# Reshaping a minibinder against bacterial glycine–tRNA ligase

The target is a bacterial glycine–tRNA ligase, the enzyme that attaches glycine to its tRNA, and the chain shown may be only one of its domains. The site is a patch of helices, strands and loops that mixes charged, polar and hydrophobic side chains.

Target sequence: MTVAVLPLVKKDGIAEVAKELELSLREEFTTFFDLSGAIGRRYRRMDEIGTPYCITVDYQSLDDRTVTLRYRDSMEQVRIGMDEIVSAIKEANKNYKRVEK

The binder is a helical minibinder of 94 residues that meets the site mainly through its first and second helices.

Starting sequence: QNPVSDEEEEDLIEEAADELEEEMKKEGVKVNKKLSYIIKNGFIQLVAALEDGNENYRERVEEALARVLDPKNAKKYADKIIERGEELYDEINQ

Predicted starting complex, target first:
């Protein structure tokens, strides 16, 4: 199951936090890491290649270790703690298989 | 008709954030790095949310500002970020 890890911007320490997070998530998931272009355009690219989840590390993440989780199918985003990512995605995967065709 | 480049989008967002910070300073608000980051985060995420058709980000901008500003200023400047961000969205996608 594939998870994209996306820094909001390239600067101010955000990309470094995002890379560290991406490496830790590789223990549980296949991950992509992408810095190219504006965040909304990256969401479009992930949707086009079928990536079901995007984790975005933003300026708030630096303050409180939260991230946003974007669901491809609904385009909804929720804010969760970094320590909740694995469980949130595993739970979403159970629901995803249930809705399959 | 001509979508802006990623660099142009970044410049427009930076300019909008700088303008709001300047307005806040003229109104007596102390703008430090933390507040500046909240403002930039707000503009970037609002434009992305509008591209997705999400309307729930308005309350998140106000919540973020309320972490460092009193409630009246948090609402006031969240409304300004939202108004200017909608204009940015139109400029970027025109």
């Amino acid at each position: 199951m594939t998870v994209a890890v996306l820094p909001l911007v390239k600067k101010d320490g955000i990309a470094e936090v995002a890379k560290e997070l991406e490496l830790s998530l590789r223990e549980e998931f296949t991950t992509f890491f992408d810095l190219s272009g504006a965040i909304g355009r990256r969401y479009r690219r992930m949707d086009e290649i079928g990536t079901p989840y995007c984790i975005t590390v933003d300026y708030q993440s630096l303050d409180d270790r939260t991230v946003t989780l974007r669901y491809r199918d609904s385009m909804e985003q929720v804010r969760i703690g970094m320590d909740e990512i694995v469980s949130a995605i595993k739970e979403a995967n159970k629901n995803y298989k249930r809705v399959e065709k | 008709q001509n979508p802006v480049s990623d660099e142009e989008e970044e410049d427009l967002i930076e300019e909008a954030a700088d303008e709001l910070e300047e307005e806040m300073k003229k109104e007596g608000v102390k703008v430090n790095k933390k507040l500046s980051y909240i403002i930039k985060n707000g503009f970037i995420q609002l434009v992305a949310a509008l591209e997705d058709g999400n309307e729930n980000y308005r309350e998140r901008v106000e919540e973020a500002l309320a972490r460092v500003l009193d409630p009246k200023n948090a609402k006031k400047y969240a409304d300004k970020i939202i108004e200017r961000g909608e204009e940015l969205y139109d400029e970027i996608n025109q």

Each mutant makes one or more swaps in the binder and is compared with the running best, which at first is the starting design. All the structures and outcomes below come from a structural model, so they are plausible predictions that no experiment has checked.

## Along the second helix

The first mutant changes Lys34 to Asn and Lys40 to Leu. Lys34 forms a salt bridge with target Asp63, and Lys40 lies against target Tyr59. The calculation strongly disfavors the pair. The model can no longer place the binder with confidence, so there are no new contacts to read. Removing positive charge from an already acidic binder may matter, but neither swap can be blamed alone.

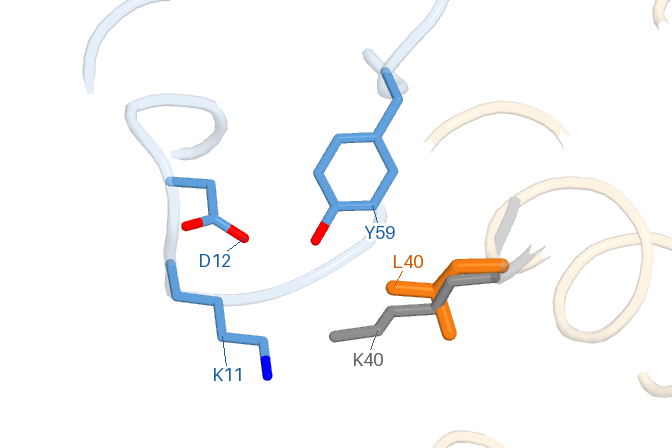
Lys40 to Leu near target Lys11, Asp12 and Tyr59, with the old side chain gray, the new one orange and the target's residues blue. In every panel, a dashed line is a polar contact in that particular model; a bond that most other predictions lack is treated as absent in the text.

Next comes Gln45 to Ser, at a position where the glutamine makes a hydrogen bond to target Asp58. By the model, this mutant is less likely to bind. Serine keeps no lasting contact with the target, probably because it is polar but too short to span the gap.

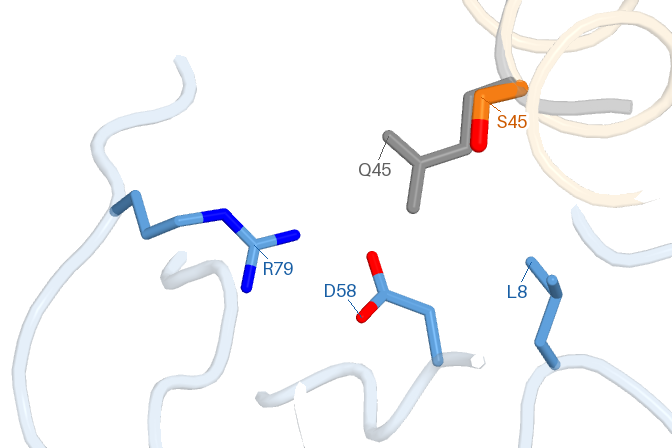
Gln45 to Ser, with target Leu8, Asp58 and Arg79.

Ala48 to Ser alters a residue that only brushes target Ile39, Gly40 and Tyr43. The swap is computed to be very unfavorable. Serine grazes the same residues, so the contacts do not explain the size of the loss. One possibility is that its hydroxyl is shielded from water without finding a partner.

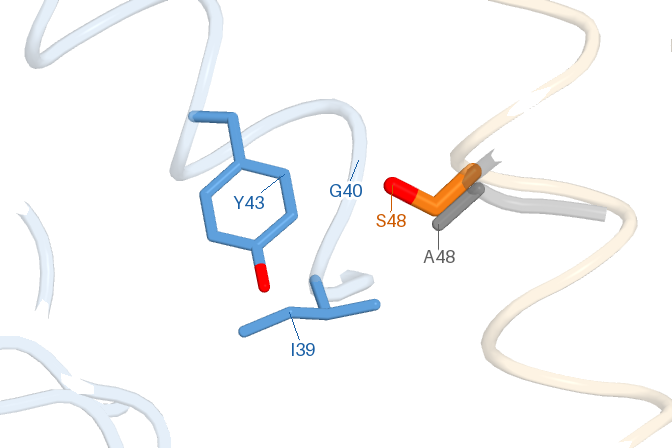
Ala48 to Ser beside target Ile39, Gly40 and Tyr43.

The following mutant combines Asn41 to Asp, Ile44 to His and, in the third helix, Arg60 to Lys. Asn41 rests on target Asp58 and Tyr59 and hydrogen-bonds to the Tyr59 backbone. Ile44 sits against target Leu8, and Arg60 hardly reaches target Gln77. The calculation favors this mutant, and it becomes the running best.

Asp41 now bonds to the backbone of both target Tyr59 and Gln60, despite lying near the like charge of Asp58. His44 covers target Val9 as well as Leu8, and Lys60 bonds to the backbone of target Gln77. Meanwhile binder Lys34 loses its salt bridge and binder Gln45 its bond to target Asp58. A carboxylate is a good acceptor for backbone NH groups, which may help, but the credit belongs to the three swaps together.

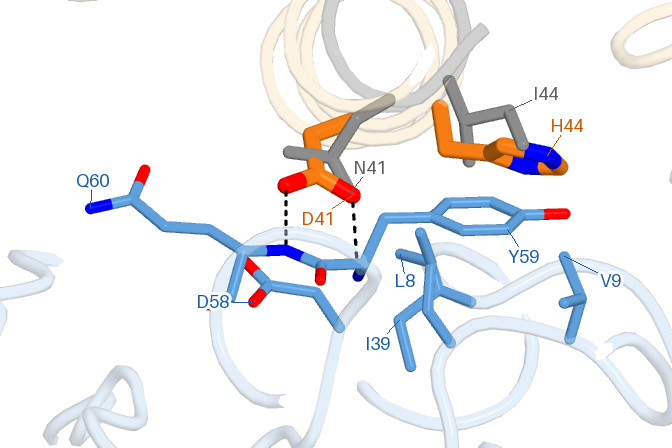
Asn41 to Asp and Ile44 to His among target Leu8, Val9, Asp58, Tyr59 and Gln60.

Asp41 to Arg reverses the charge of the residue that holds the backbone of target Tyr59 and Gln60, next to Asp58. The result is computed to be unfavorable. Arginine makes a salt bridge with target Asp58 and a hydrogen bond to Gln60, but it gives up the backbone bonds and approaches the positive charge of target Arg79. Those backbone bonds appear to be worth more than the new charge pair.

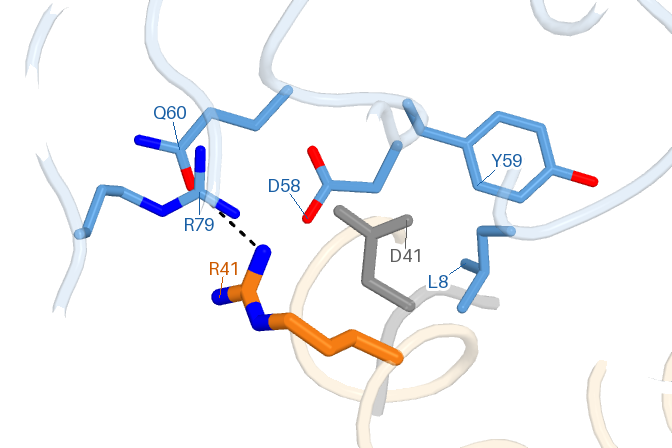
Asp41 to Arg, with target Asp58, Tyr59, Gln60 and Arg79.

One helical turn away, Tyr37 to His replaces a ring that leans on target Tyr59 and Leu62. This mutant is more likely to bind, by the model, and takes over as the running best. Histidine still lies against target Tyr59 and adds hydrogen bonds to its backbone and to Asp63, while binder Asp41 settles against target Gln60. A smaller polar side chain seems to fit this edge of the site better.

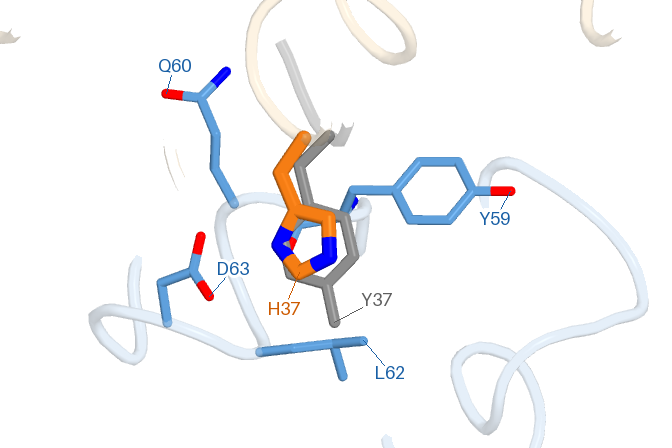
Tyr37 to His beside target Tyr59, Gln60, Leu62 and Asp63.

## The far end of the second helix

Asp52 to Ala removes a side chain that pairs with target Arg70 and rests on Met75. The calculation sees little difference, and the running best stays. Alanine loses the salt bridge and only skims target Met75. Charge pairs at the rim of an interface often add little because water competes for both partners, and that may apply here.

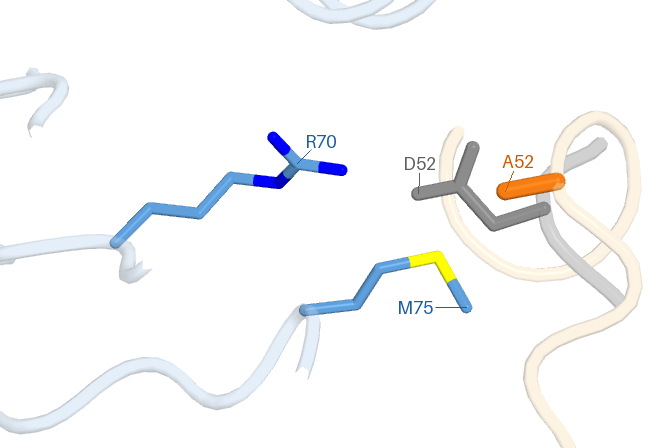
Asp52 to Ala near target Arg70 and Met75.

In the running best, binder Ala48 is seated against target Tyr43. Changing Ala48 to Arg is disfavored by the calculation. Arginine keeps that contact and makes hydrogen bonds to target Tyr43 and Gln77, but binder Ile38 and Asp41 each lose an interaction with target Gln60. The long side chain may shift the helix, so that a local gain costs contacts farther along.

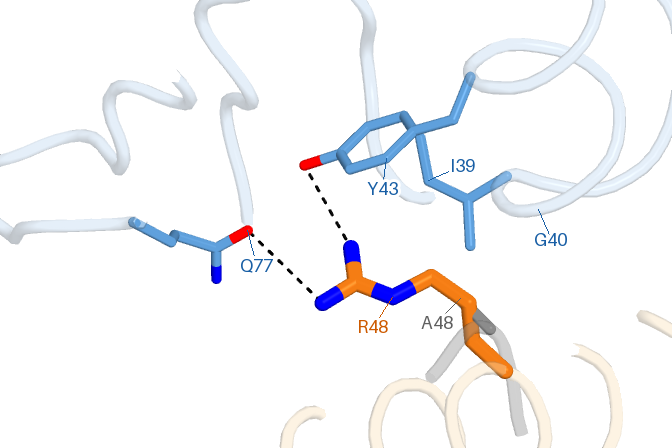
Ala48 to Arg, with target Ile39, Gly40, Tyr43 and Gln77.

Asp52 to Gly removes entirely the side chain that meets target Arg70 and Met75. The mutant is about as likely to bind as the running best, by the model, and is not kept. Glycine makes only glancing contact with target Arg44 and Met75. Together with the alanine result, this suggests that the salt bridge is dispensable.

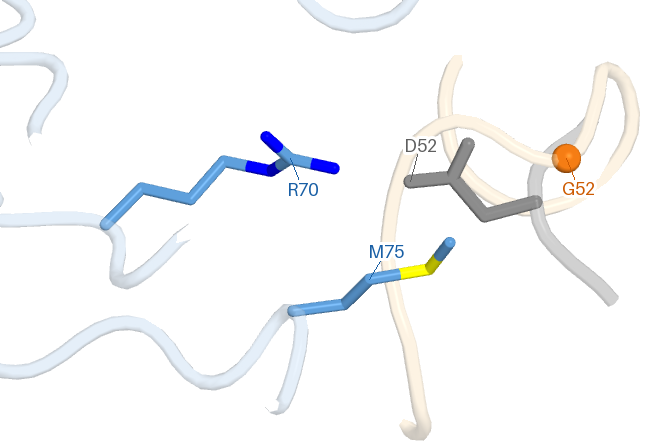
Asp52 to Gly near target Arg70 and Met75.

## The first helix and other flanking contacts

The next mutant pairs Glu10 to Tyr with Arg67 to Tyr. Glu10, in the first helix, touches target Val9 and holds Lys10 by a salt bridge and a backbone hydrogen bond. Arg67, in the third helix, bonds to target Gln60, though it sits near the like charge of Arg79. This pair is computed to be unfavorable. Tyr10 keeps only the contact with target Val9, and Tyr67 finds no stable partner. Polar contacts are lost with no new packing in return, though the cost cannot be divided between the swaps.

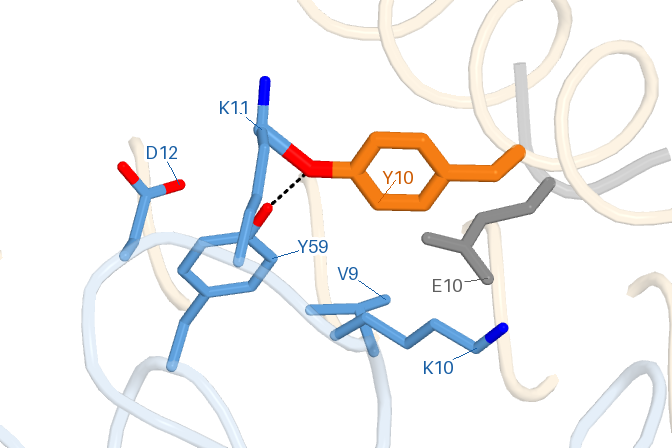
Glu10 to Tyr, with target Val9, Lys10, Lys11, Asp12 and Tyr59.

Lys40 to Gln, Ala48 to Gly and Arg67 to Lys then come together. The old residues meet target Tyr59, Tyr43 and Gln60, respectively. The model rates this mutant less likely to bind. Gln40 still lies on target Tyr59, but Gly48 is barely in reach of Tyr43, Lys67 has no steady contact, and the first helix trades some contacts for others. Losing the alanine methyl or the arginine's hydrogen bond could each contribute, as could glycine's tendency to loosen a helix.

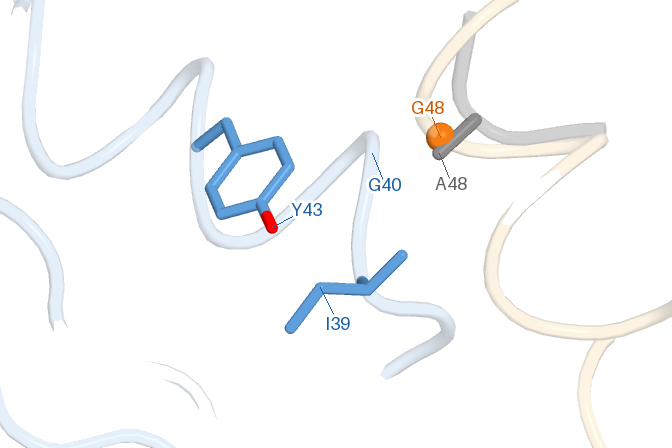
Ala48 to Gly beside target Ile39, Gly40 and Tyr43.

Another mutant joins Glu10 to Ile with Lys33 to Arg. Glu10 engages target Val9 and Lys10, while Lys33, in the second helix, scarcely meets target Asp63. The calculation favors the combination, which is carried forward as the running best.

Ile10 lies against target Gly37 and Ala38, and Arg33 makes a salt bridge with target Asp63. Elsewhere, binder His37 gains contact with target Gln60, and binder Glu51 with target Gly40 and the Arg41 backbone. A compact hydrophobic side chain plausibly suits a loop of small residues, and arginine reaches farther than lysine. Either swap, or both, could account for the gain.

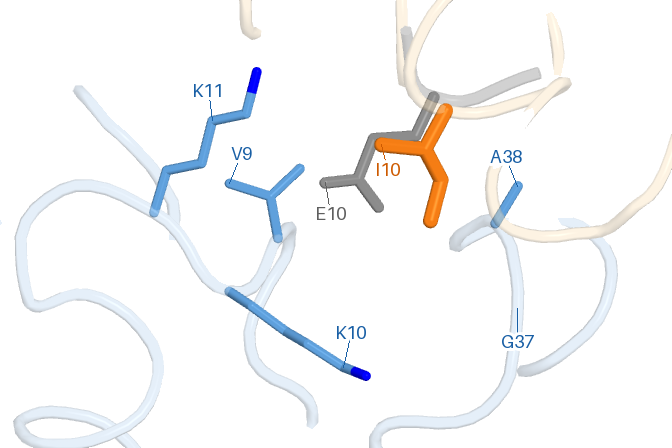
Glu10 to Ile among target Val9, Lys10, Lys11, Gly37 and Ala38.

Lys34 to Arg makes the same exchange next door, where the lysine is now only marginally in touch with target Asp63. The computed effect is neutral, and the swap is left behind. Arg34 is just as loosely engaged, perhaps because binder Arg33 and His37 already occupy that aspartate.

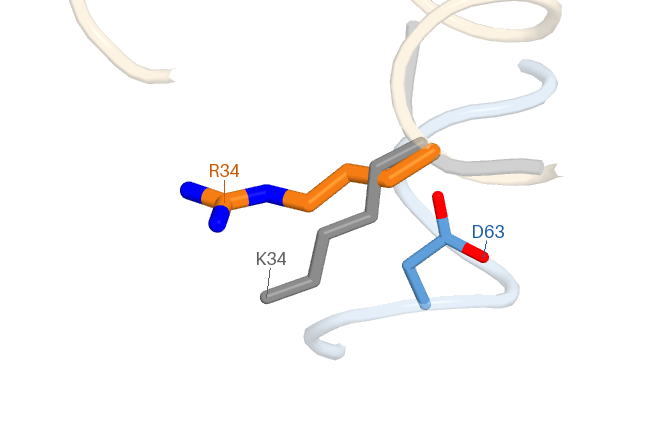
Lys34 to Arg near target Asp63.

Asp70 to Ser, in a loop, and Lys72 to Glu, in the fourth helix, change residues with no regular contact with the target. The calculation neither favors nor disfavors them, so the running best stands. The new side chains also stay clear of the target, which probably explains the indifference, although binder Glu51 loses its bond to the backbone of target Arg41.

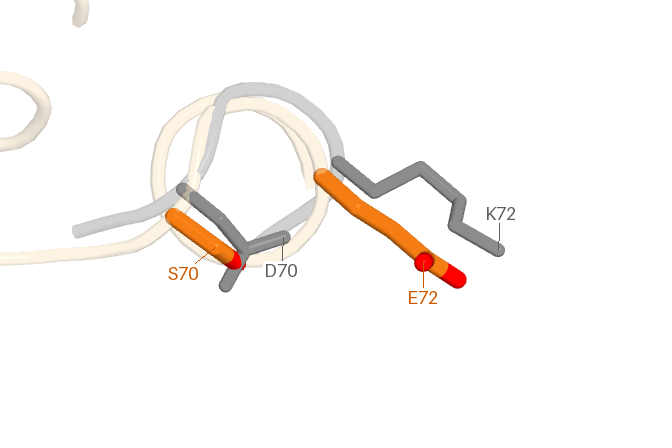
Asp70 to Ser and Lys72 to Glu, with no target residue close enough to be drawn.

## Around target Tyr59 and its neighbors

Asp41 to Glu keeps the charge and adds one methylene group. In the running best, Asp41 bonds to the backbone of target Tyr59 and Gln60 and to the Gln60 side chain, and it pairs with Arg79. By the model, the mutant is far less likely to bind. Glutamate retains the salt bridge and the side-chain bond but loses the backbone bonds, and binder His37 draws away from target Gln60 and Asp63. The right charge is apparently not enough when the carboxylate sits too far out.

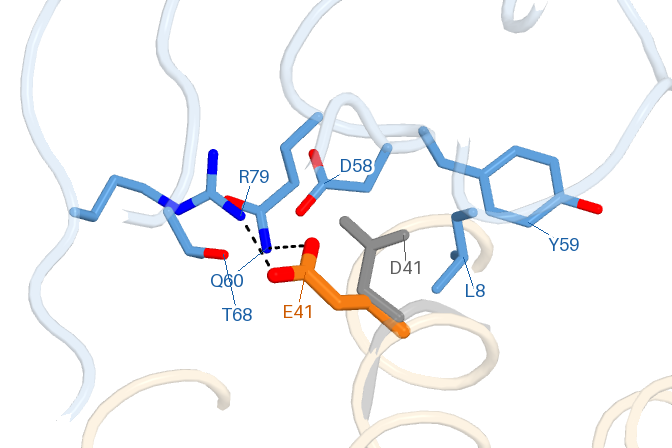
Asp41 to Glu, with target Asp58, Tyr59, Gln60 and Arg79.

His37 to Ser shrinks a residue that lies against target Tyr59, Gln60 and Asp63 and bonds to Asp63 and the Tyr59 backbone. The computed outcome is essentially unchanged, and histidine stays. Serine loses the backbone bond but still touches target Tyr59 and Gln60 and bonds to Asp63. This suggests that the position needs a modestly sized polar group more than it needs a ring.

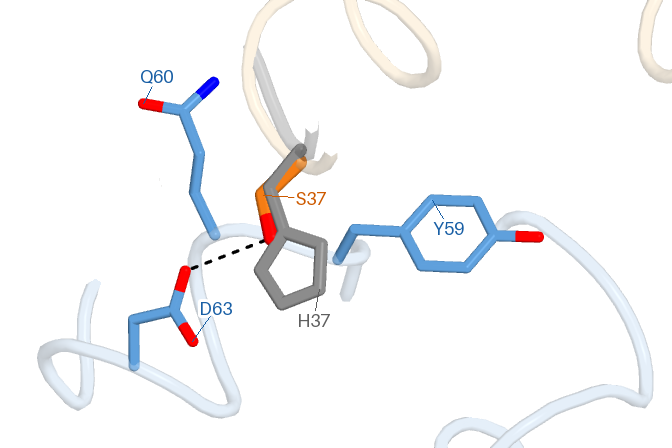
His37 to Ser beside target Tyr59, Gln60 and Asp63.

His44 to Ser is combined with Asp52 to Glu. His44 covers target Leu8 and Val9, while Asp52 meets target Arg70 and Met75 near the like charge of Asp47. The pair is disfavored by the calculation. Glu52 keeps the contacts with target Arg70 and Met75, whereas Ser44 reaches only Leu8, and binder Glu14, His37 and Glu51 each lose some packing. Since position 52 tolerates alanine and glycine, the smaller side chain at 44 is the likelier cause, though it is not tested alone.

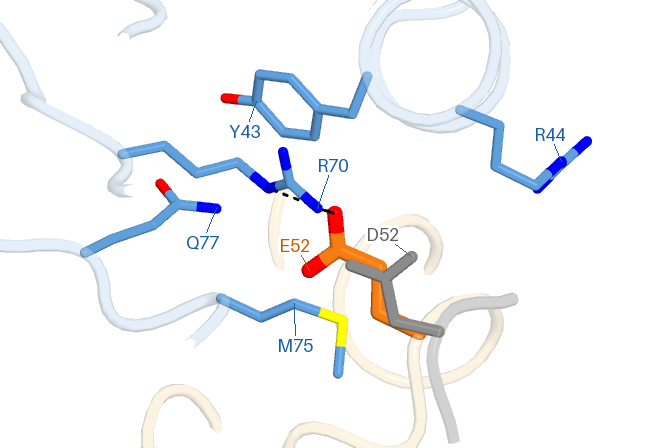
Asp52 to Glu, with target Tyr43, Arg44, Arg70, Met75 and Gln77.

Asp41 to Tyr puts an aromatic ring in place of the carboxylate that links the backbone of target Tyr59 and Gln60 with Arg79. This swap is computed to be highly unfavorable. Tyrosine lies against target Asp58 and Thr68 and bonds to Gln77, but the backbone bonds and the salt bridge are gone. Binder His37 also loses its bond to the target Tyr59 backbone. Like arginine and glutamate, tyrosine seems too long to do the aspartate's job.

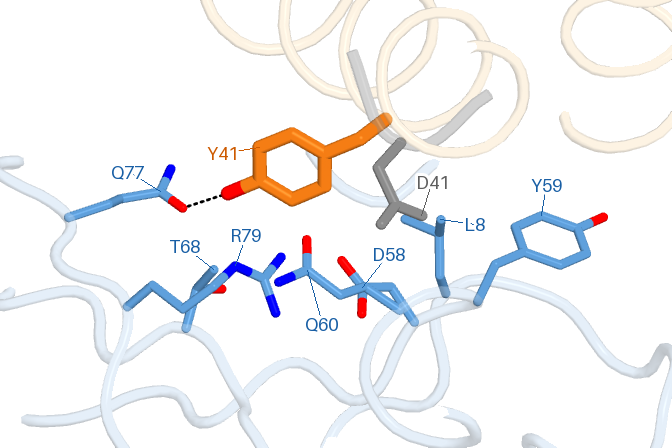
Asp41 to Tyr among target Asp58, Tyr59, Gln60, Thr68, Gln77 and Arg79.

## What the target asks of a binder

The best design overall carries Glu10 to Ile, Lys33 to Arg, Tyr37 to His, Asn41 to Asp, Ile44 to His and Arg60 to Lys. By the model, it is far more likely to bind than the starting design, and its interface is predicted with confidence.

Final sequence: QNPVSDEEEIDLIEEAADELEEEMKKEGVKVNRKLSHIIKDGFHQLVAALEDGNENYREKVEEALARVLDPKNAKKYADKIIERGEELYDEINQ

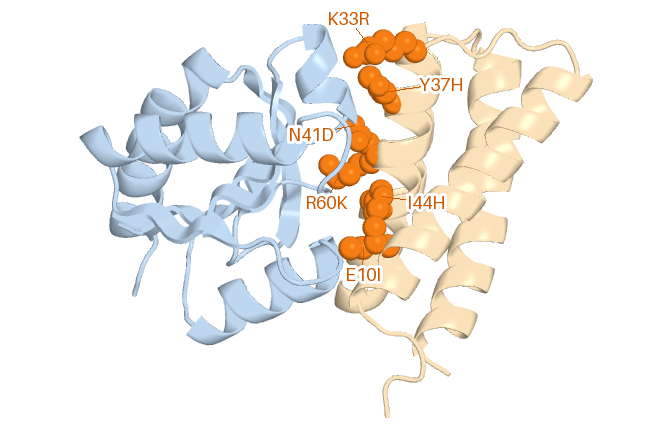
The whole final complex, with the target pale blue, the binder pale orange and the side chains that differ from the start as orange spheres.

The predictions favor a second helix that fits closely against the target from Asp58 to Asp63. Binder position 41 calls for a short hydrogen-bond acceptor that reaches the backbone of target Tyr59 and Gln60, and aspartate does so while also pairing with Arg79. Position 37 suits a polar side chain smaller than tyrosine that bonds to target Asp63, either histidine or serine. Position 48 does best with alanine against target Tyr43. Position 45 appears to need the reach of glutamine, which in the final design bonds to target Tyr43 and Gln77.

Other preferences rest on combined swaps and are less certain. On the binder, the predictions lean toward isoleucine at 10 against target Gly37 and Ala38, arginine at 33 facing target Asp63, and histidine at 44 over target Leu8 and Val9. They also lean toward lysine at 60 near target Glu76 and Gln77, and toward keeping Lys40 on target Tyr59 and Arg67 on target Gln60. Binder positions 52, 70 and 72 tolerate change.

The calculation argues against longer side chains at binder position 41, serine or arginine at 48, and shortening 45 to serine. At this site, a new salt bridge or hydrogen bond is not predicted to pay if it disturbs the binder's hold on target Tyr59 and Gln60.